The target is an AttH domain-containing protein from Alphaproteobacteria, with this sequence: MRTASRLQLSRRTLIGGGLALGGIALAPALPAAAADEPDGSTRQQLGTPVYVDTTKDLASHTNTFLESWYINAAFESGGKILGFEWHQGITPMGSSTEFLVMNATVDVWRPYAAAEAMSAKVGASTTEMHVYSSIGALSGDRSEMRFKAVNGNNSVDVVMRPQAAELYNGTTGLLPFLGTDSYEFAFPNMLTKGTITIDGVVHAVNSDAVWFDRQWGIAAGLTPADLQRNAAVVNQAHWTWLGLSFGEGNRSAISFWDVMGQDNRWTFLTYLADNGLQTNVDARIEYQKVWTSNATGQKYPGLVYITAPKLDLELVLTAMMSRPEFVYPVGQGHNGGQSLCRVSGHLGKTRIESHALLEMIGGIVA

Our starting design is a 79-residue minibinder: MKTEKLTLPFEFGGEEYELEYDLEVRDPSEEQLEQIKKIAQPLLEFIVESQEPDMDIEELQESAKSFLKLFLSMMGLER

The predicted pose of the binder on its target:
Amino acid sequence: MRTASRLQLSRRTLIGGGLALGGIALAPALPAAAADEPDGSTRQQLGTPVYVDTTKDLASHTNTFLESWYINAAFESGGKILGFEWHQGITPMGSSTEFLVMNATVDVWRPYAAAEAMSAKVGASTTEMHVYSSIGALSGDRSEMRFKAVNGNNSVDVVMRPQAAELYNGTTGLLPFLGTDSYEFAFPNMLTKGTITIDGVVHAVNSDAVWFDRQWGIAAGLTPADLQRNAAVVNQAHWTWLGLSFGEGNRSAISFWDVMGQDNRWTFLTYLADNGLQTNVDARIEYQKVWTSNATGQKYPGLVYITAPKLDLELVLTAMMSRPEFVYPVGQGHNGGQSLCRVSGHLGKTRIESHALLEMIGGIVA
Amino acid sequence: MKTEKLTLPFEFGGEEYELEYDLEVRDPSEEQLEQIKKIAQPLLEFIVESQEPDMDIEELQESAKSFLKLFLSMMGLER
């Protein structure tokens, strides 16, 4: 009899931009009670056990349904508000890539999205962080990362330095979503320098608010039935996600997301304080000034409120782009957007005034 | 949206077959169709290899089409 461990499992296929946070596994949430000792680089942060190693887990995982590496940035350059985003997702069947540059000051949106079969030029290393596609690559380690991508006259070429204060989503790096598990951590305030080119015009990148996000799902269950179940859940799920750094030196951060599918909803916010304390709290989101894409029929907000009362957190996100939607080149399925927003509000007495990308996948629920 | 036809060869029970798959796409380029075939072919082989050797060929083909539809839609490669 054939088994799921045959050679085909070493071939990976592409997942489109609908998996920017990846890791929505269909398996019921399972306590990781059998885990011995987590790797200890930053474990024991303020007494919270961790289930991820922010050094080793930068490399690709074998035997996972899907995984991703994600970078976003919103920053000032030469009096303009610019941004970029990179997402590379990997499944056993292939790789997906999103690459985006934008100038929010003049409403310029330059997306790329493609799915690619695994090859010598498309994949990820299992021994170090090196993730590559036909148009770009991310490499390095937790002390320094290099990212370069080129889409015609639009490109990014930067060096990024993660800071020691990493964010563990769910406070442990293991998060339950809609009855499933995933693993996620971030370096929320990478010191980043280099260039961004938009329509052939080169701009400087010099920012300490660039966000790196690493995500992967539970490794078990790579049978055809498991893959079918996992794909069905992802096809039905849609979400909003925000990574935001703020405060003195941008050392405080939140990771917020609101996931919906199959009549279920999970909303959660992880807060990293500037002293390294992390908490996971309930949060709420309100969508306003909704517009409908002529290309896809999906709905997106122009104005968003996020609140978390236990932190005295209130945020207002105002979209600066008119049409921040990826329309996948061949399919109309799980389209999404990366909305560069002006952010204002507070957490307790700490005032927040900044810019960030709001990720929205599959549109909002009407 | 248009329906594009993909023909995917496979072997089952020592015999050679072709799966005729109806792909729901929007104006694909030749290069995009080639990437879809490169992704779809290993998926087809994976599902075929996981079936009992005496499974009815018409049932196998319908199961394979259902599997391909779901997974390619997840990847944004078709509707």

Nobody has measured binding here; every structure and effect you will see is a computed prediction.

We begin with V25T/L72F, and predicted affinity rises. On the binder's second strand, Val25 rests against target Val330, whereas Thr25 only grazes target Pro329. In the second helix, Leu72 has no steady partner, and Phe72 just reaches target Gly331. The binder shifts, bringing its Leu23 onto target Val330, so the gain may come from that repositioning. This variant becomes our template, the best design so far, on which we build.

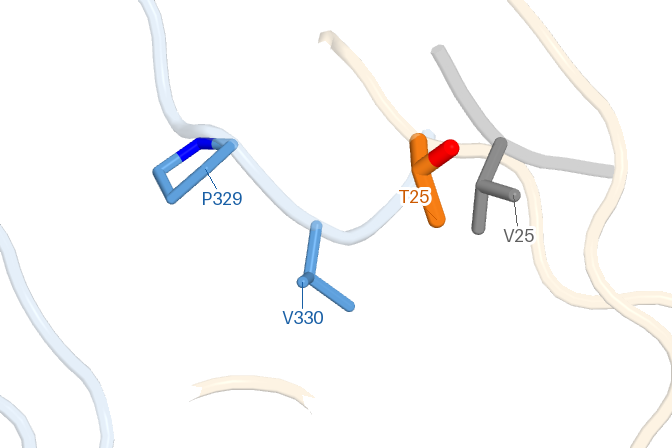
V25T beside target Pro329 and Val330, with the old side chain gray, the new one orange and target residues blue. Here and below, any dashes link polar atoms that lie close in one sampled model; only those that persist from model to model count as bonds in the text.

E24K/Q32Y/I36R/L77K scores far below the template, and the binder cannot be placed reliably. In the template, binder Ile36 lies against target Val330, and binder Leu77 against target Trp239 and His334. Putting charges into both hydrophobic contacts is a plausible cause, though we cannot separate the four substitutions.

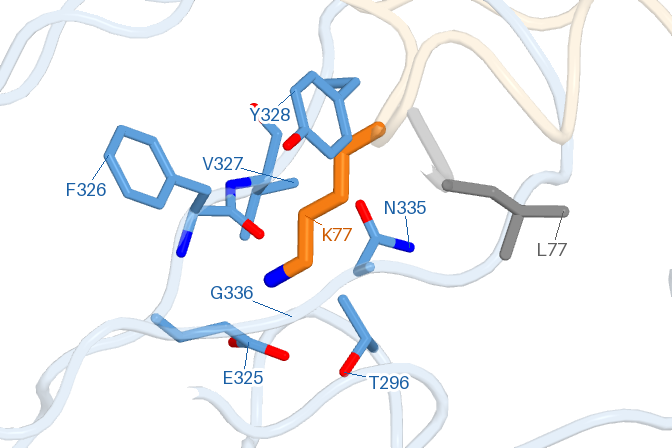
L77K, laid onto the template's pose, near target Phe326, Val327 and Tyr328.

With E24K/Q32A/L43N/Q51E, predicted affinity falls steeply, leaving no trustworthy pose. Polar asparagine would probably be a poor replacement for binder Leu43 against target Met93. E24K, shared with the previous variant, is also suspect: it reverses the charge of a strand residue whose backbone bonds to target Gly331.

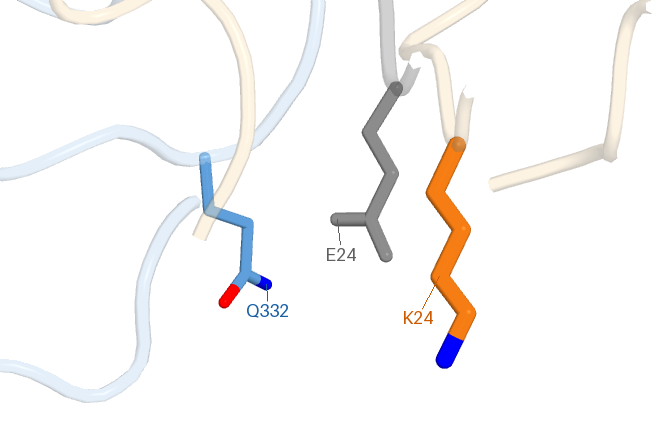
E24K beside target Gln332.

Next comes Q35T/R79T, a large predicted loss with an unresolved pose. The template's Gln35, in the first helix, hydrogen-bonds to the backbone of target Ala117, while its terminal Arg79 forms salt bridges with target Glu184 and Asp213. Threonine is short and neutral, so it presumably does neither job.

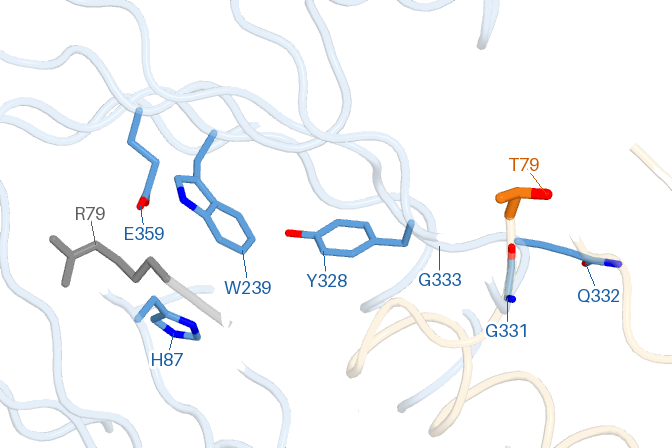
R79T, overlaid on the template's pose, near target His87, Trp239 and Glu359.

E24N/I36V/M75F/E78D scores about level with the template. Binder Asn24 keeps the bond to target Gly331, which needs only backbone atoms. The smaller Val36 draws away from target Val330, while binder Phe75 meets target Thr91, Ser95 and Ser96, and Asp78 stays peripheral. Gains and losses may cancel in the shifted pose, and we keep the template.

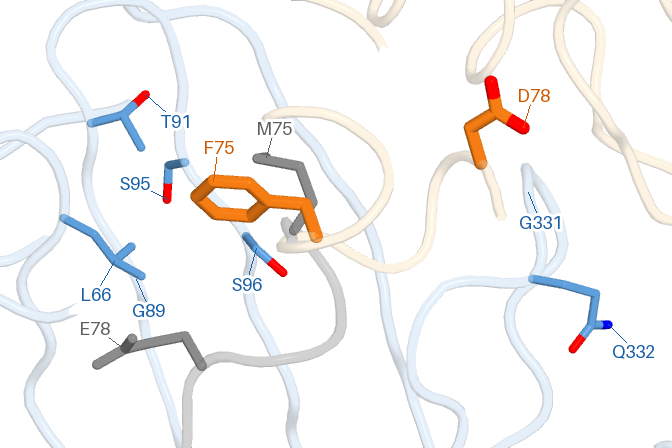
M75F/E78D with target Thr91, Ser95, Ser96 and Gln332.

S50D/L70A/F71I/S73N is expected to be a stronger binder. Asp50 stays against target Pro224, as serine does. Along the binder's second helix, Ala70 makes a backbone hydrogen bond to target Asn235, Ile71 trades target Phe65, Thr91 and Met93 for Leu227, and Asn73 bonds to the backbone of target Gln332. Binder Ser66 also gains a hydrogen bond to target Gln228. Smaller side chains at 70 and 71 may let this helix seat better, though no substitution is tested alone. All four enter the template.

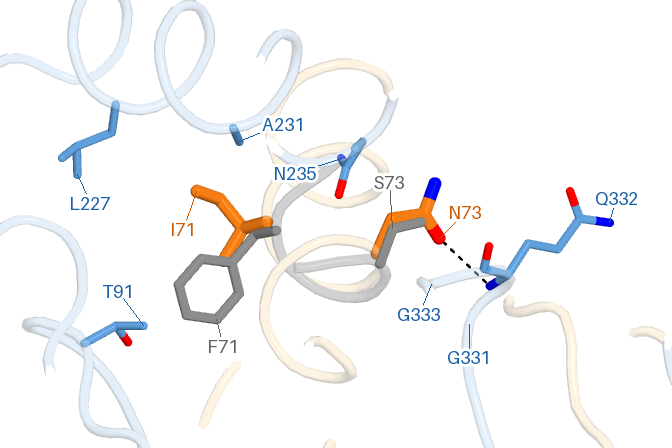
S73N/F71I with target Leu227, Asn235, Gln332 and Gly333.

For F46Y/G76R, predicted affinity drops sharply, and no dependable pose emerges. Binder Phe46 sits against target Thr223, Pro224 and Leu227, a largely nonpolar patch where an added hydroxyl may be unwelcome. Binder Gly76 lies in the loop after the second helix, where arginine could crowd the target or restrict the backbone.

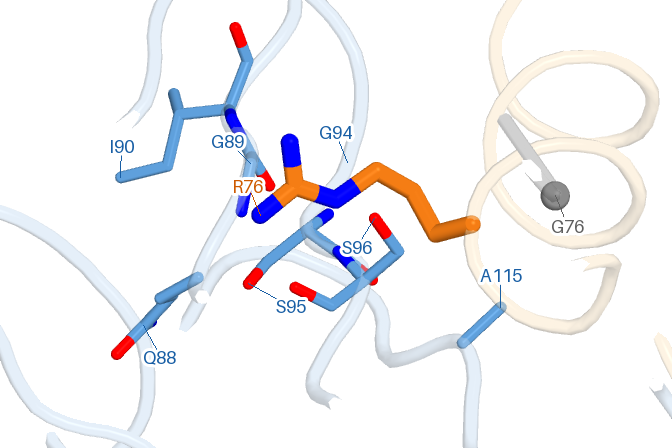
G76R, placed on the template's pose, near target Gly94, Ser95 and Ser96.

S63K/M75I is superior by the score. Binder position 63 has no steady target contact before or after. Ile75 gives up methionine's packing against target Gly94 and Ser95 for glancing contacts with Leu66, Thr91 and Ser96, while binder Ile39 picks up target Gly94. These contacts do not really explain the gain. We carry both substitutions forward.

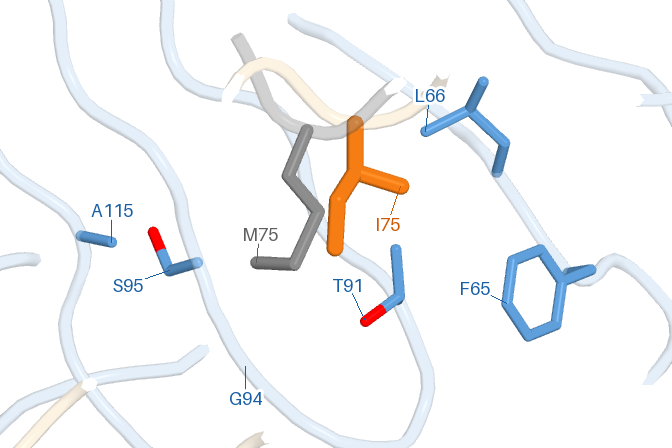
M75I among target Leu66, Thr91, Gly94 and Ser95.

L23I/T25S/E49Q/F67Y brings a large predicted loss. Binder Phe67 spans target Pro224, Leu227 and Gln228, but Tyr67 retains only the glutamine, perhaps because its hydroxyl suits the nonpolar pair poorly. The binder's Ile23 and Ser25 loosen the strand's hold near target Val330, and its Gln49 loses a faint contact with target Thr3. The pose moves, and the bond from binder Ser66 to target Gln228 breaks.

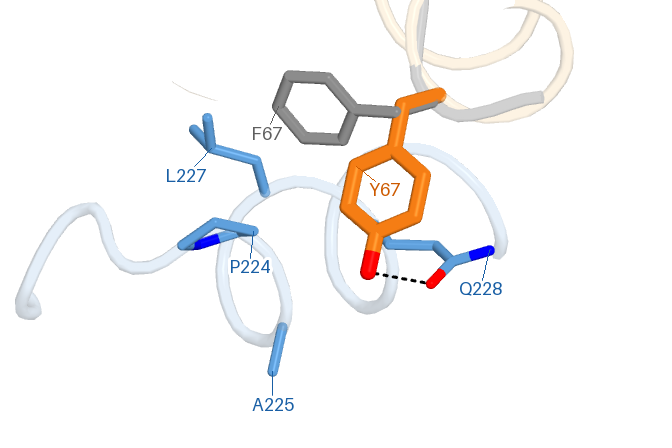
F67Y beside target Pro224, Leu227 and Gln228.

Now take D50S/A70I, which scores below the template. Binder Ser50 still meets target Pro224, and Ile70 actually adds contacts with target Gln228 and Ala231. However, the binder's Ser66 loses its hydrogen bond, and its Lys38 and Ile39 let go of target Ala117 and Gly94, respectively. Bulk at 70 may disturb the helix's seating, although removing the charge at 50 could also matter.

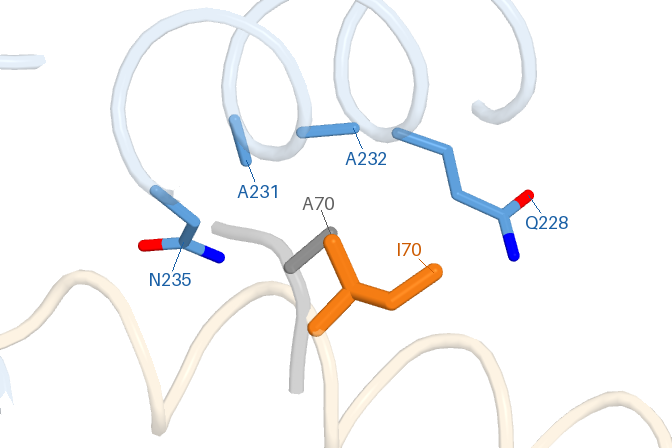
A70I facing target Gln228, Ala231, Ala232 and Asn235.

F46M/E49D/A70M/I75L is expected to be a weaker binder. Met46 exchanges target Thr223 for Leu227, while binder Asp49 and Leu75 touch little or nothing. Binder Met70 spreads over target Gln228, Ala231 and Ala232, and the same contacts of binder Ser66, Lys38 and Ile39 disappear. That repetition suggests that a larger residue at 70 costs more than it adds.

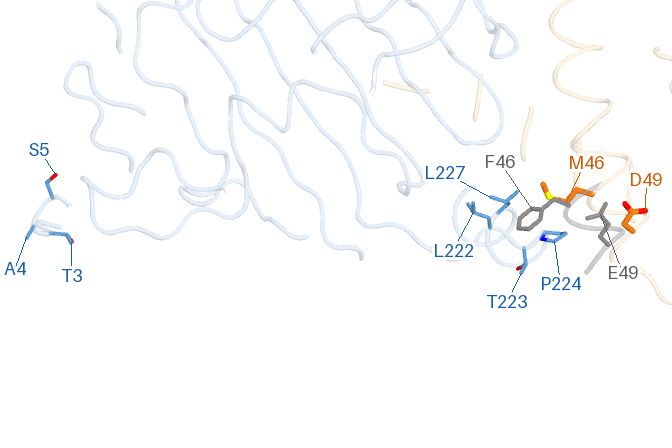
F46M/E49D with target Thr3, Thr223, Pro224 and Leu227.

I39S/F46I/S66Y/E78K is far inferior by the score, and its placement is uncertain. The template's Ile39 covers target Met93, Gly94 and Ala115 through Ala117, a surface that serine is probably too small to fill. Tyrosine at binder position 66 is unlikely to reproduce serine's short hydrogen-bonding reach, and Ile46 removes the ring lying against target Pro224.

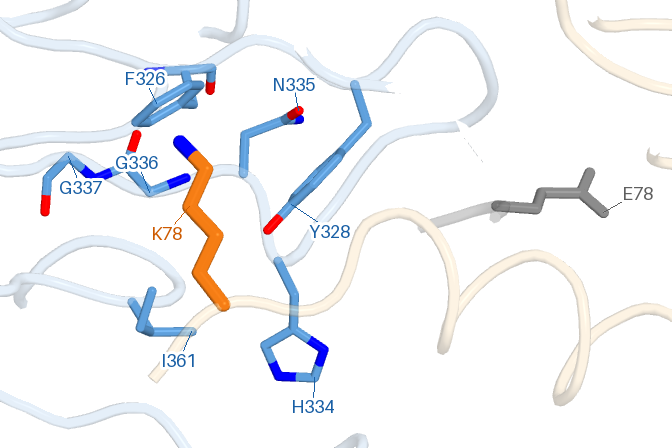
E78K, superimposed on the template's pose, near target Tyr328, His334 and Asn335.

Predicted affinity falls a long way with R26N/E49W/I71F/M74N, again without a credible pose. Binder Met74 nestles among target Phe65, Ile218, Ala231 and Val234, a hydrophobic pocket that should suit asparagine badly. Binder Arg26 also leans on target Val327, so the blame may be shared.

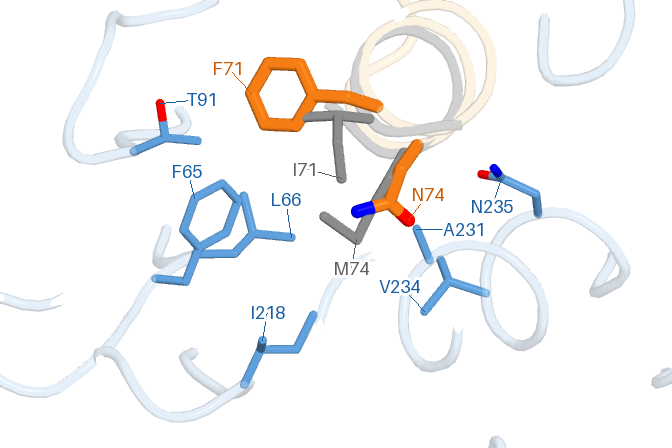
M74N/I71F, laid onto the template's pose, with target Phe65, Ile218, Ala231 and Val234.

I47V/E78F leaves predicted affinity essentially unchanged, and the template stays. Binder Val47 keeps isoleucine's contact with target Pro224. Glu78 only skims target Val330 and Gly331, whereas Phe78 reaches target Thr91 and makes a backbone bond to His87. Notice that binder Lys38 and Ile39 again lose target Ala117 and Gly94, while binder Ser66 keeps its bond. That hints that the bond matters more than those contacts.

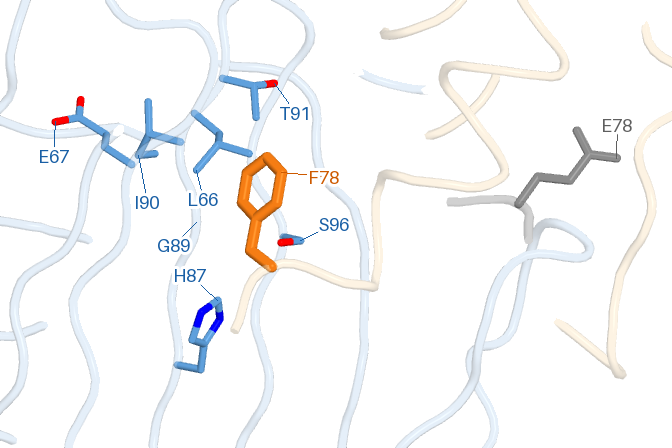
E78F, with the old binder laid onto the new pose, near target His87 and Thr91.

I39M/F46W/E49Q/A70M scores far below the template. Binder Met39 loses target Met93 and Gly94, and Gln49 has no steady partner. Trp46 adds target Leu227, and Met70 adds target Gln228 and Ala231, but the pose shifts. The hydrogen bonds from binder positions 66 and 70 both vanish, plausibly because the extra bulk displaces the helices.

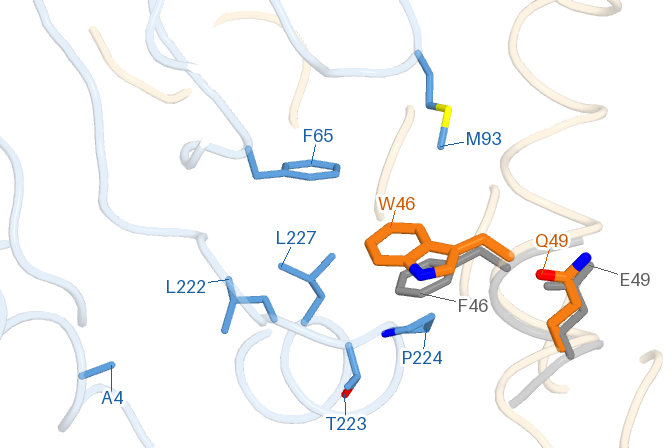
F46W/E49Q near target Met93, Thr223, Pro224 and Leu227.

Our best design therefore carries V25T/S50D/S63K/L70A/F71I/L72F/S73N/M75I. It scores far above the start and has a confidently predicted interface: MKTEKLTLPFEFGGEEYELEYDLETRDPSEEQLEQIKKIAQPLLEFIVEDQEPDMDIEELQEKAKSFLKAIFNMIGLER

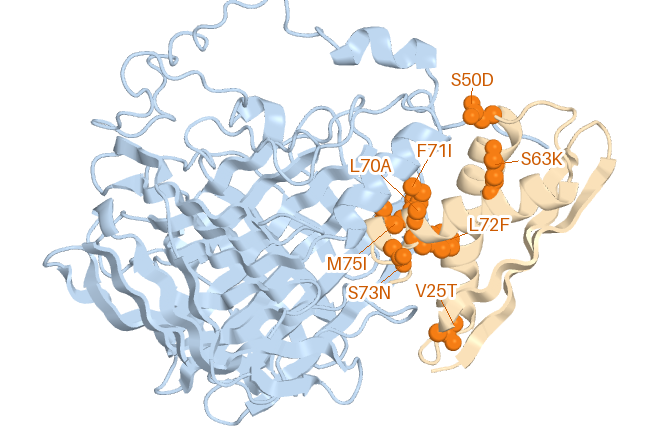
The final complex, with the target pale blue, the binder pale orange and side chains that differ from the start as orange spheres.

So what does this target want? The predictions favor a hydrophobic face across the binder's two helices: Ile39 and Leu43 against target Met93; Phe46, Phe67 and Ile71 around target Pro224 and Leu227; and Met74 in the pocket by target Phe65. Either isoleucine or valine seems to serve at binder position 47.

They also favor a rim of hydrogen bonds: from binder Gln35 to target Ala117, from the binder's backbone at 24 and 26 to target Gly331 and Pro329, and from the small Ser66 and Ala70 to target Gln228 and Asn235.

Since the substitutions come in groups, the cautions are inferences. The predictions argue against polar or charged groups on the hydrophobic face, bulk at binder positions 66, 70 and 76, and shortening the binder's Gln35 and Arg79 together.